# A minibinder against bacterial arsenate reductase ArsC

ArsC is a bacterial enzyme that reduces arsenate to arsenite. The site studied here was a patch of helices and adjoining loops on its surface, and the binder was a helical miniprotein of 76 residues. Every structure and outcome described was computed, and none rests on a binding measurement.

Target sequence: MARRRVLFVCVENSNRSQMAEAFARLHGGDAVEALSAGSRPSGRINPKAVRFMAERGIDLSTHASKSLDEVTGEFDAVITMGCGDDCPWVPARRREDWALPDPRDMDDDGYRAVRDGIEARVKALLASL

Starting binder sequence: SPNALYTEEEVDFMNKALDIIDNNSPGEAERRLRALMAEFRALSPAQQARIRRYARNQIREPSYPRRVFMELIAAQ

A model of the two together, with the target as the first chain:
């Protein structure tokens, strides 16, 4: 069976979409090709994202912040995460906007809540593919 | 995870360094990065090692103030 291709998009590709990609890889394994990108990538993974994903045993410091221009092909799902109409169109069978808040300036508990909410949503998404 | 940042102190240090690099002229960034090394030296060897690994993975393009930062943390 061909792997399902899922793309997560936020503005900088440094927090939310990177966490979603990592959870999709963790929970989807070989069944999923998870990617992420930004409409205006920062060029780095946010230090906070690295810290809080390490609590889940995931090393985001090896990931790269990348542009939507660097992703190609069609996706089974494209998930936008608070970039709304600013995200360029990408071919997909299914599109959702999770409209998640940017956790960058939240306290630790707020950051963890967004992270854990992303994980729950990713699990539900993968089950529906 | 050998490359992860684990503590608020590590995150705060990196955020300070990135803010200096992103928001100052190259010469001023270098001056402030050199001053920041007192804070780096106060971190534990394990914290320093994690910061070095994060920076190697995430500070991708050599440019004048970024290269100085990488050299400074390597020399400590």
């Amino acid at each position: 069976m061909a792997r399902r291709r899922v793309l997560f998009v936020c503005v900088e590709n440094s927090n939310r979409s990177q966490m979603a990609e990592a959870f999709a890889r963790l929970h989807g394994g070989d069944a999923v090709e998870a990617l992420s990108a930004g409409s205006r990538p920062s060029g780095r993974i946010n230090p906070k994202a690295v810290r809080f994903m390490a609590e889940r045993g995931i090393d985001l410091s090896t990931h790269a912040s990348k542009s939507l221009d660097e992703v190609t092909g069609e996706f089974d799902a494209v998930i936008t995460m608070g970039c709304g109409d600013d995200c360029p169109w990408v071919p997909a069978r299914r599109r959702e906007d999770w409209a998640l808040p940017d956790p960058r300036d939240m306290d630790d508990d707020g950051y963890r809540a967004v992270r854990d909410g992303i994980e729950a949503r990713v699990k539900a998404l993968l089950a529906s593919l | 995870s050998p490359n992860a940042l684990y503590t608020e102190e590590e995150v705060d240090f990196m955020n300070k360094a990135l803010d200096i690099i992103d928001n100052n002229s190259p010469g001023e960034a270098e001056r402030r990065l050199r001053a920041l090394m007192a804070e780096f030296r106060a971190l534990s060897p394990a914290q320093q090692a994690r910061i070095r690994r994060y920076a190697r993975n995430q500070i991708r393009e050599p440019s004048y103030p970024r290269r100085v930062f990488m050299e400074l943390i390597a020399a400590q």

On the target, the site ran from a loop bearing Arg44 and Ile45, through helical Pro47, Lys48, Val50, Arg51 and Ala54, to the stretch from Asp59 to His63. The binder faced it with its N-terminal loop and its first, third and fourth helices. Each round introduced one or two mutations into the best design so far, called the parent sequence, and compared the variant with it.

## The binder's third helix and its surroundings

Round 1 put tryptophan in place of Glu8 and methionine in place of Gln58. Glu8 had only grazed target Arg51, whereas Gln58 had rested against target Arg44 and Ile45 and hydrogen-bonded to the backbone of Ile45, Ser61 and His63. The variant scored below the parent sequence and could not be placed reliably on the target. Methionine cannot reproduce an amide's hydrogen bonds, although either mutation may have been responsible.

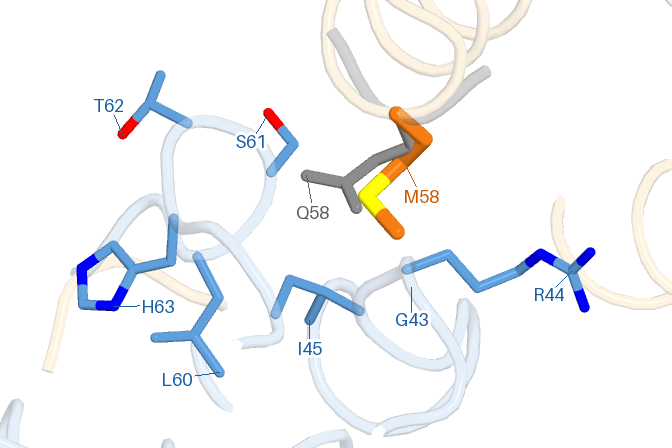
Methionine in place of Gln58, overlaid on the parent pose near target Arg44, Ile45, Ser61 and His63, with the old side chain gray, the new one orange and target residues blue. Only one of the repeated predictions is pictured each time, with dashes for its possible hydrogen bonds; only those that persist from model to model count as bonds in the text.

Round 2 tried tyrosine in place of Arg53, which had no persistent contact with the target. This design scored below the parent sequence, and its binding geometry was uncertain. The contacts did not explain the decline.

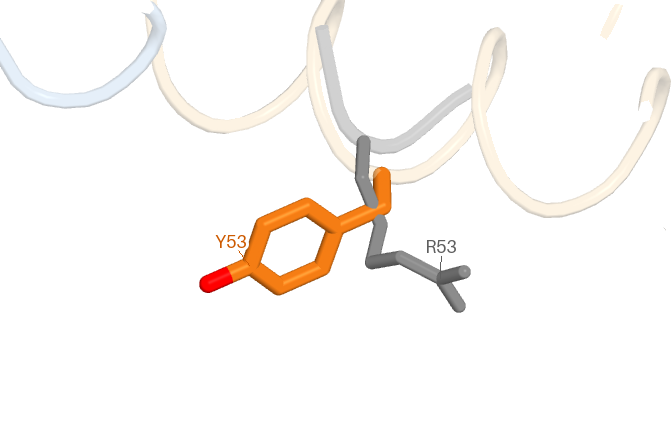
Tyrosine in place of Arg53, overlaid on the parent pose, with no target residue near enough to show.

Round 3 combined isoleucine in place of the hydrogen-bonding Gln58 with glutamate in place of Arg60, a loop residue that had brushed target His63 and Ala64. The pair scored below the parent sequence and gave no dependable complex. Isoleucine's lack of a polar group was a plausible cause, but its effect was not separated from the charge reversal.

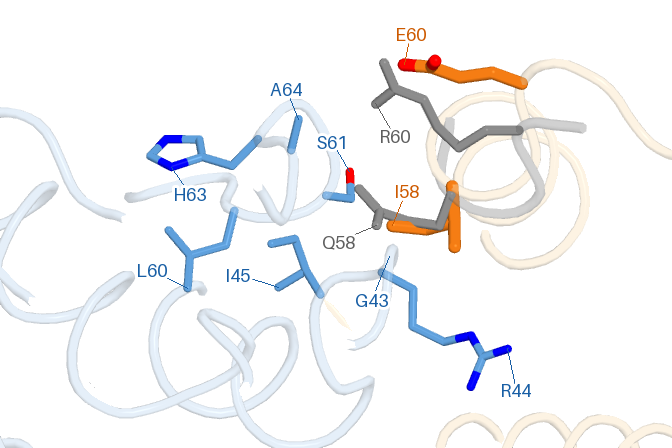
Isoleucine in place of Gln58 and glutamate in place of Arg60, overlaid on the parent pose near target Ile45, Ser61, His63 and Ala64.

In round 4, arginine in place of Gln58 was the only mutation, again at the contact with the target backbone. It scored below the parent sequence, with no clear docking arrangement. Arginine can donate hydrogen bonds, but it is longer, charged and has no side-chain acceptor, so it probably could not stand in for the amide.

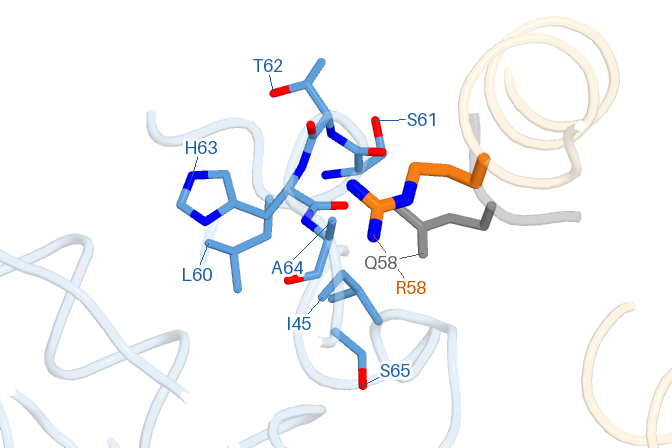
Arginine in place of Gln58, overlaid on the parent pose near target Ile45, Ser61 and His63.

## Around target Arg44 and Ile45

Round 5, still working from the starting design, put glutamate in place of Arg66, a fourth-helix residue lying close to target Arg44. The variant scored far above the parent sequence and replaced it. Glu66 formed a salt bridge with target Arg44, and binder Asn57 gained a hydrogen bond to target Ser61. Turning a repulsion between like charges into an attraction was the likely source of the gain.

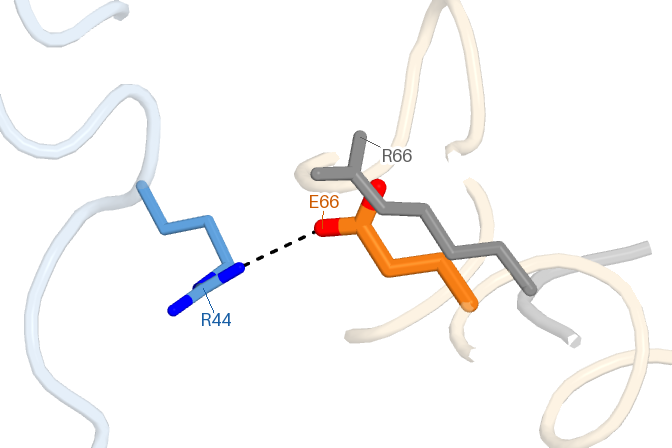
Glutamate in place of Arg66, beside target Arg44.

Round 6 introduced lysine in place of Asp22, which had made its own salt bridge to target Arg44 from the first helix. The result scored far below the parent sequence, and its position on the target was unresolved. Lysine presumably removed an attraction and set a positive charge against the arginine.

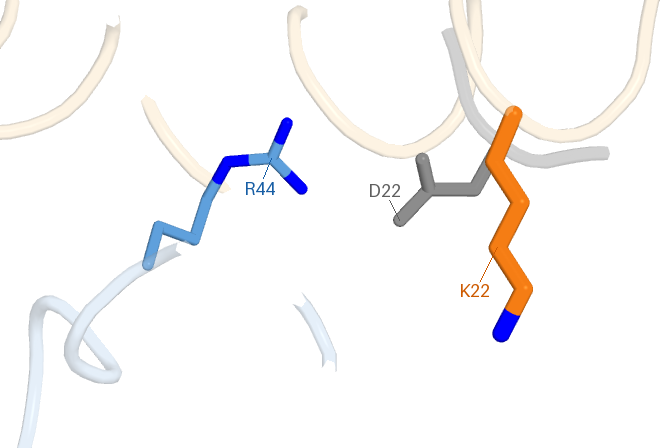
Lysine in place of Asp22, beside target Arg44.

Round 7 put glutamate in place of Gln58, whose amide still linked the backbone of target Ile45, Ser61 and His63. This variant scored far below the parent sequence and lacked a reliable pose. Glutamate has almost the same shape as glutamine, but its charged side chain cannot donate a hydrogen bond, which suggested that shape alone was insufficient here.

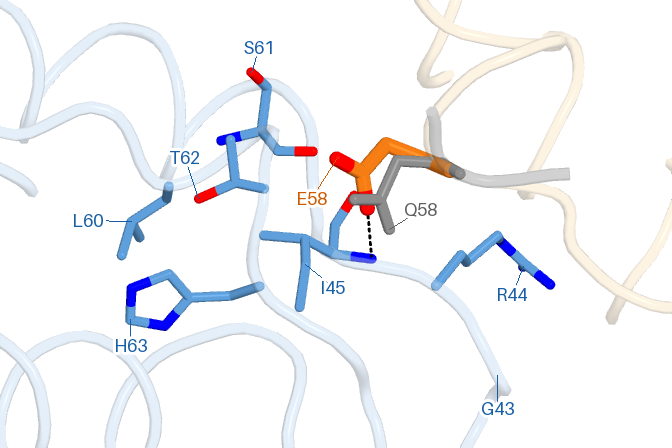
Glutamate in place of Gln58, near target Arg44, Ile45, Ser61 and His63.

Round 8 paired leucine in place of Gln58 with tyrosine in place of Glu66, altering both the backbone contact and a salt bridge to target Arg44. Together they scored far below the parent sequence, leaving no trustworthy model of the complex. Neither new side chain could supply its predecessor's polar interactions, so both may have contributed.

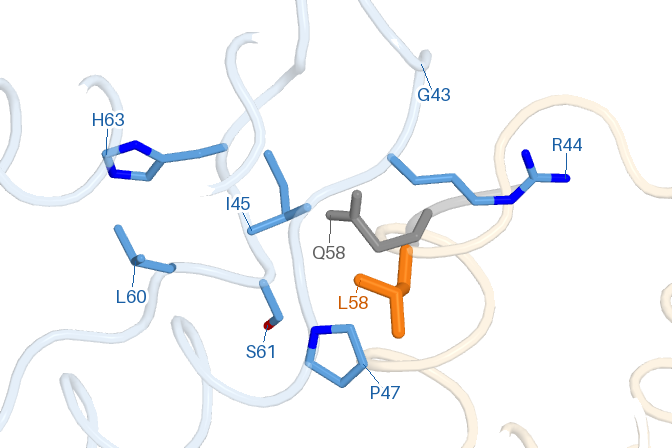
Leucine in place of Gln58, near target Arg44, Ile45, Ser61 and His63.

Round 9 brought glutamine in place of Glu8, by then near the like charge of target Asp108, and isoleucine in place of Gln58 at the target backbone. The design scored far below the parent sequence and could not be positioned with confidence. If neutralizing Glu8 offered any relief, the loss of the amide at position 58 probably outweighed it.

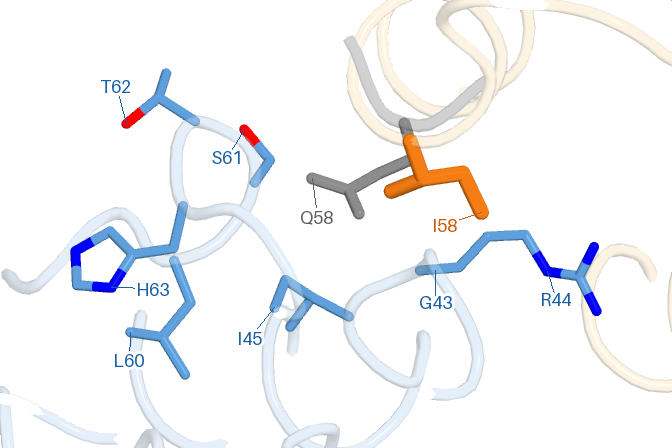
Isoleucine in place of Gln58, overlaid on the parent pose near target Arg44, Ile45, Ser61 and His63.

## The binder's N-terminal loop

Round 10 tried tyrosine in place of Leu5, which had lain against target Pro47 and Val50 at the start but had no lasting contact in the current parent sequence. The variant scored about level with that parent and was not kept. Tyr5 only skimmed target Ala54, apparently adding little useful surface.

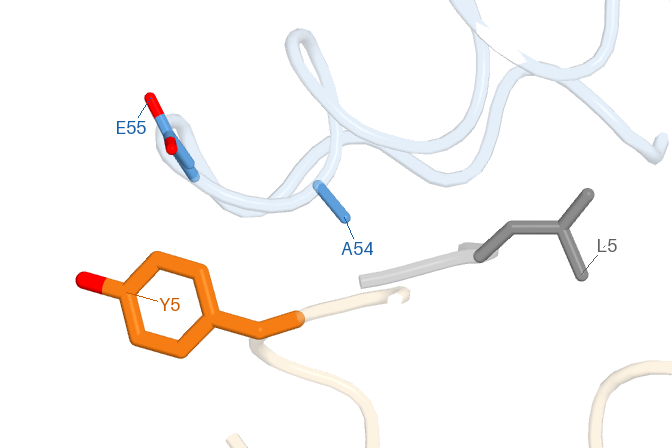
Tyrosine in place of Leu5, near target Ala54 and Glu55, with the old binder overlaid on the new pose.

Round 11 put glutamine in place of Tyr6, which had been in marginal contact with target Arg51 and Ala54. Scoring far above the parent sequence, this variant was carried forward. The backbone of Gln6 hydrogen-bonded to target Arg51, binder Ser1 and Ala4 settled against target Asp59, and binder Leu5 met target Val50. Since the new bond came from the main chain, the benefit may have lain in removing a bulky ring and letting the whole loop sit closer.

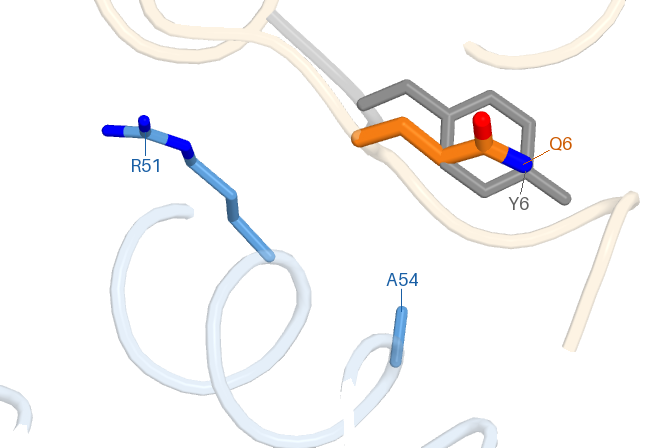
Glutamine in place of Tyr6, near target Arg51 and Ala54.

## Target Pro47, Asp59 and the rim

Round 12 combined leucine in place of Met14 with tyrosine in place of Arg53. Met14 had leaned on target Pro47, and Arg53 now had a salt bridge to target Asp59 and a hydrogen bond to target Ser61. The pair scored above the parent sequence, and both mutations were retained.

Leu14 kept the proline contact, while Tyr53 hydrogen-bonded to target Asp59 and lay against both it and Ser61. Binder Leu5 also reached target Arg51. In exchange, binder Ala4 left target Asp59, and target Ser61 lost its hydrogen bond with binder Asn57 and its packing against binder Gln58. Tyrosine alone had scored below its parent in round 2, so either its value depended on the intervening mutations or Leu14 supplied the benefit, alone or in partnership.

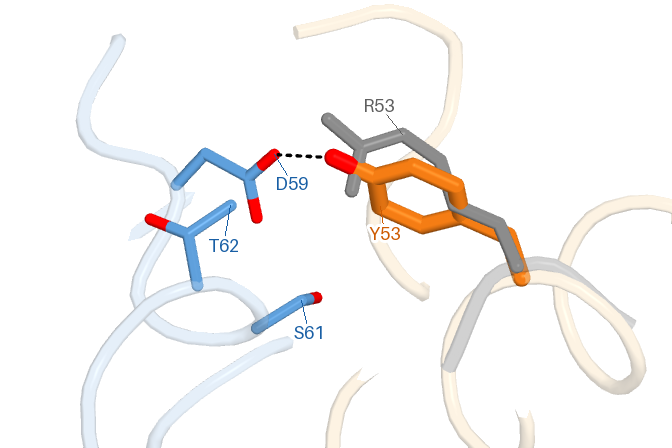
Tyrosine in place of Arg53, near target Asp59, Ser61 and Thr62.

Round 13 introduced glutamate in place of Ala74, a fourth-helix residue without a regular partner on the target. The variant scored much the same as the parent sequence, which stayed in place. Glu74 found no partner either, probably being too distant for its charge to matter.

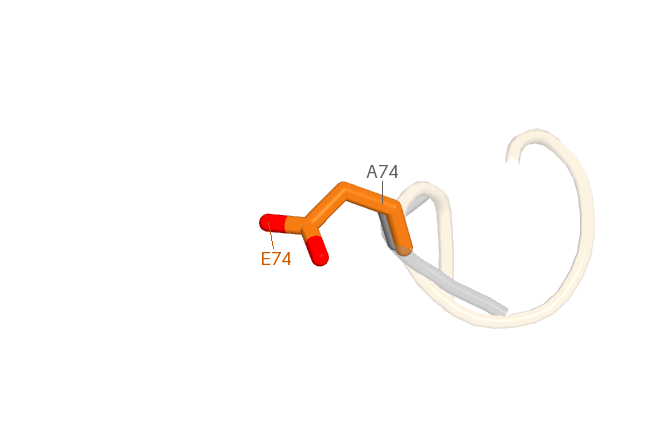
Glutamate in place of Ala74, with no target residue near enough to show.

Round 14 put tyrosine in place of Thr7, a loop residue in glancing contact with target Arg51. It scored on a par with the parent sequence and was set aside. The ring touched the arginine just as lightly, suggesting that its extra bulk went unused.

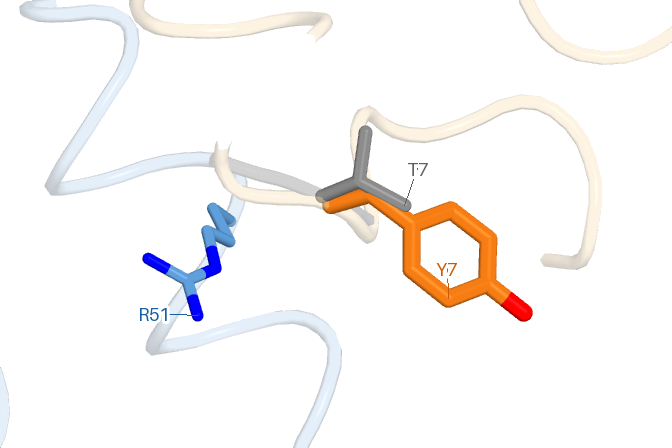
Tyrosine in place of Thr7, beside target Arg51.

Round 15 tried histidine in place of Asn57, which had rested on target Ser61. The two designs scored about equally, and the parent sequence was kept. His57 touched both Ser61 and Thr62 of the target, but the wider contact brought no evident advantage.

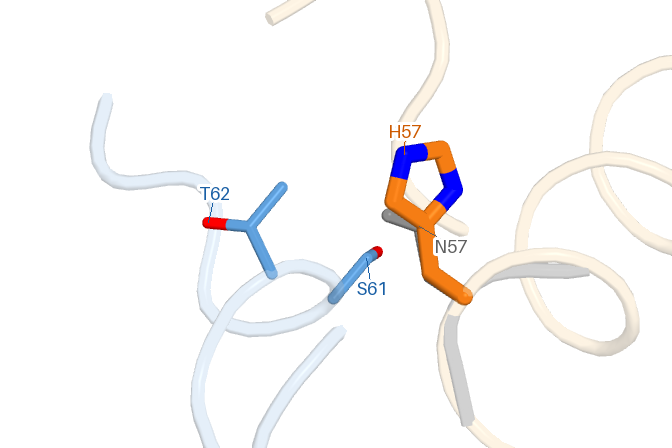
Histidine in place of Asn57, near target Ser61 and Thr62.

Round 16 joined tryptophan in place of Gln6 with tyrosine in place of Ile21. Gln6 had bonded through its backbone to target Arg51, and Ile21 had just reached target Arg44. The variant scored far below the parent sequence, with no well-defined placement. A large ring at position 6 may have unseated the loop, consistent with round 11, although Tyr21 could also have been responsible.

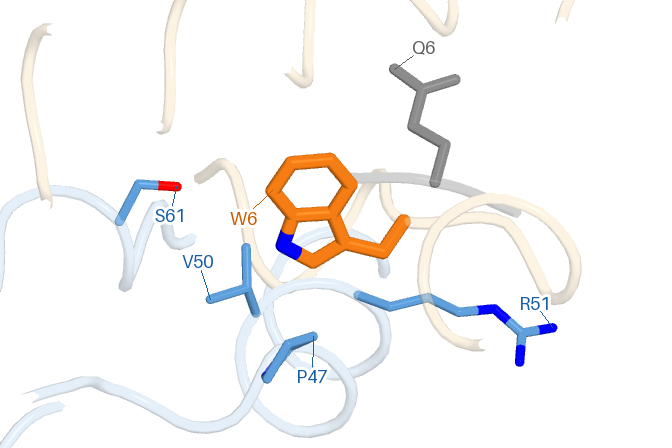
Tryptophan in place of Gln6, overlaid on the parent pose, with target Pro47, Val50, Arg51 and Ser61.

## The interface as a whole

The best design was that of round 12, which carried Gln6, Leu14, Tyr53 and Glu66. It scored far above the starting design, and its interface was predicted with confidence.

Final binder sequence: SPNALQTEEEVDFLNKALDIIDNNSPGEAERRLRALMAEFRALSPAQQARIRYYARNQIREPSYPERVFMELIAAQ

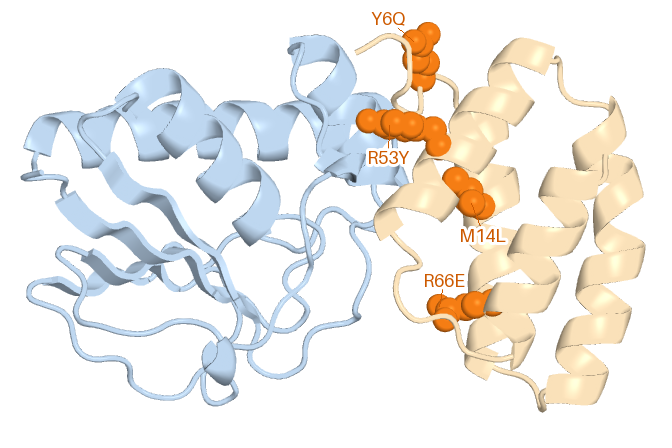
The final complex, with the target pale blue, the binder pale orange and the side chains that differ from the start as orange spheres.

The predictions favored a binder that met target Arg44 with acidic side chains at positions 22 and 66 and kept glutamine at position 58 to bond with the backbone of target Ile45, Ser61 and His63. Around target Pro47, the modelled nonpolar contact came from binder Leu5, Val11, Leu14, Leu18 and Tyr54, although positions 11, 18 and 54 were never varied. Glutamine was preferred to tyrosine at binder position 6, beside target Arg51, while Tyr53, facing target Asp59, was favored only in the company of the other retained mutations.

The features to avoid, on these predictions, were positive charge near target Arg44, any of the tested replacements for binder Gln58 and, probably, a large aromatic residue at position 6. Larger side chains at binder positions 5, 7, 57 and 74 made little difference to predicted binding.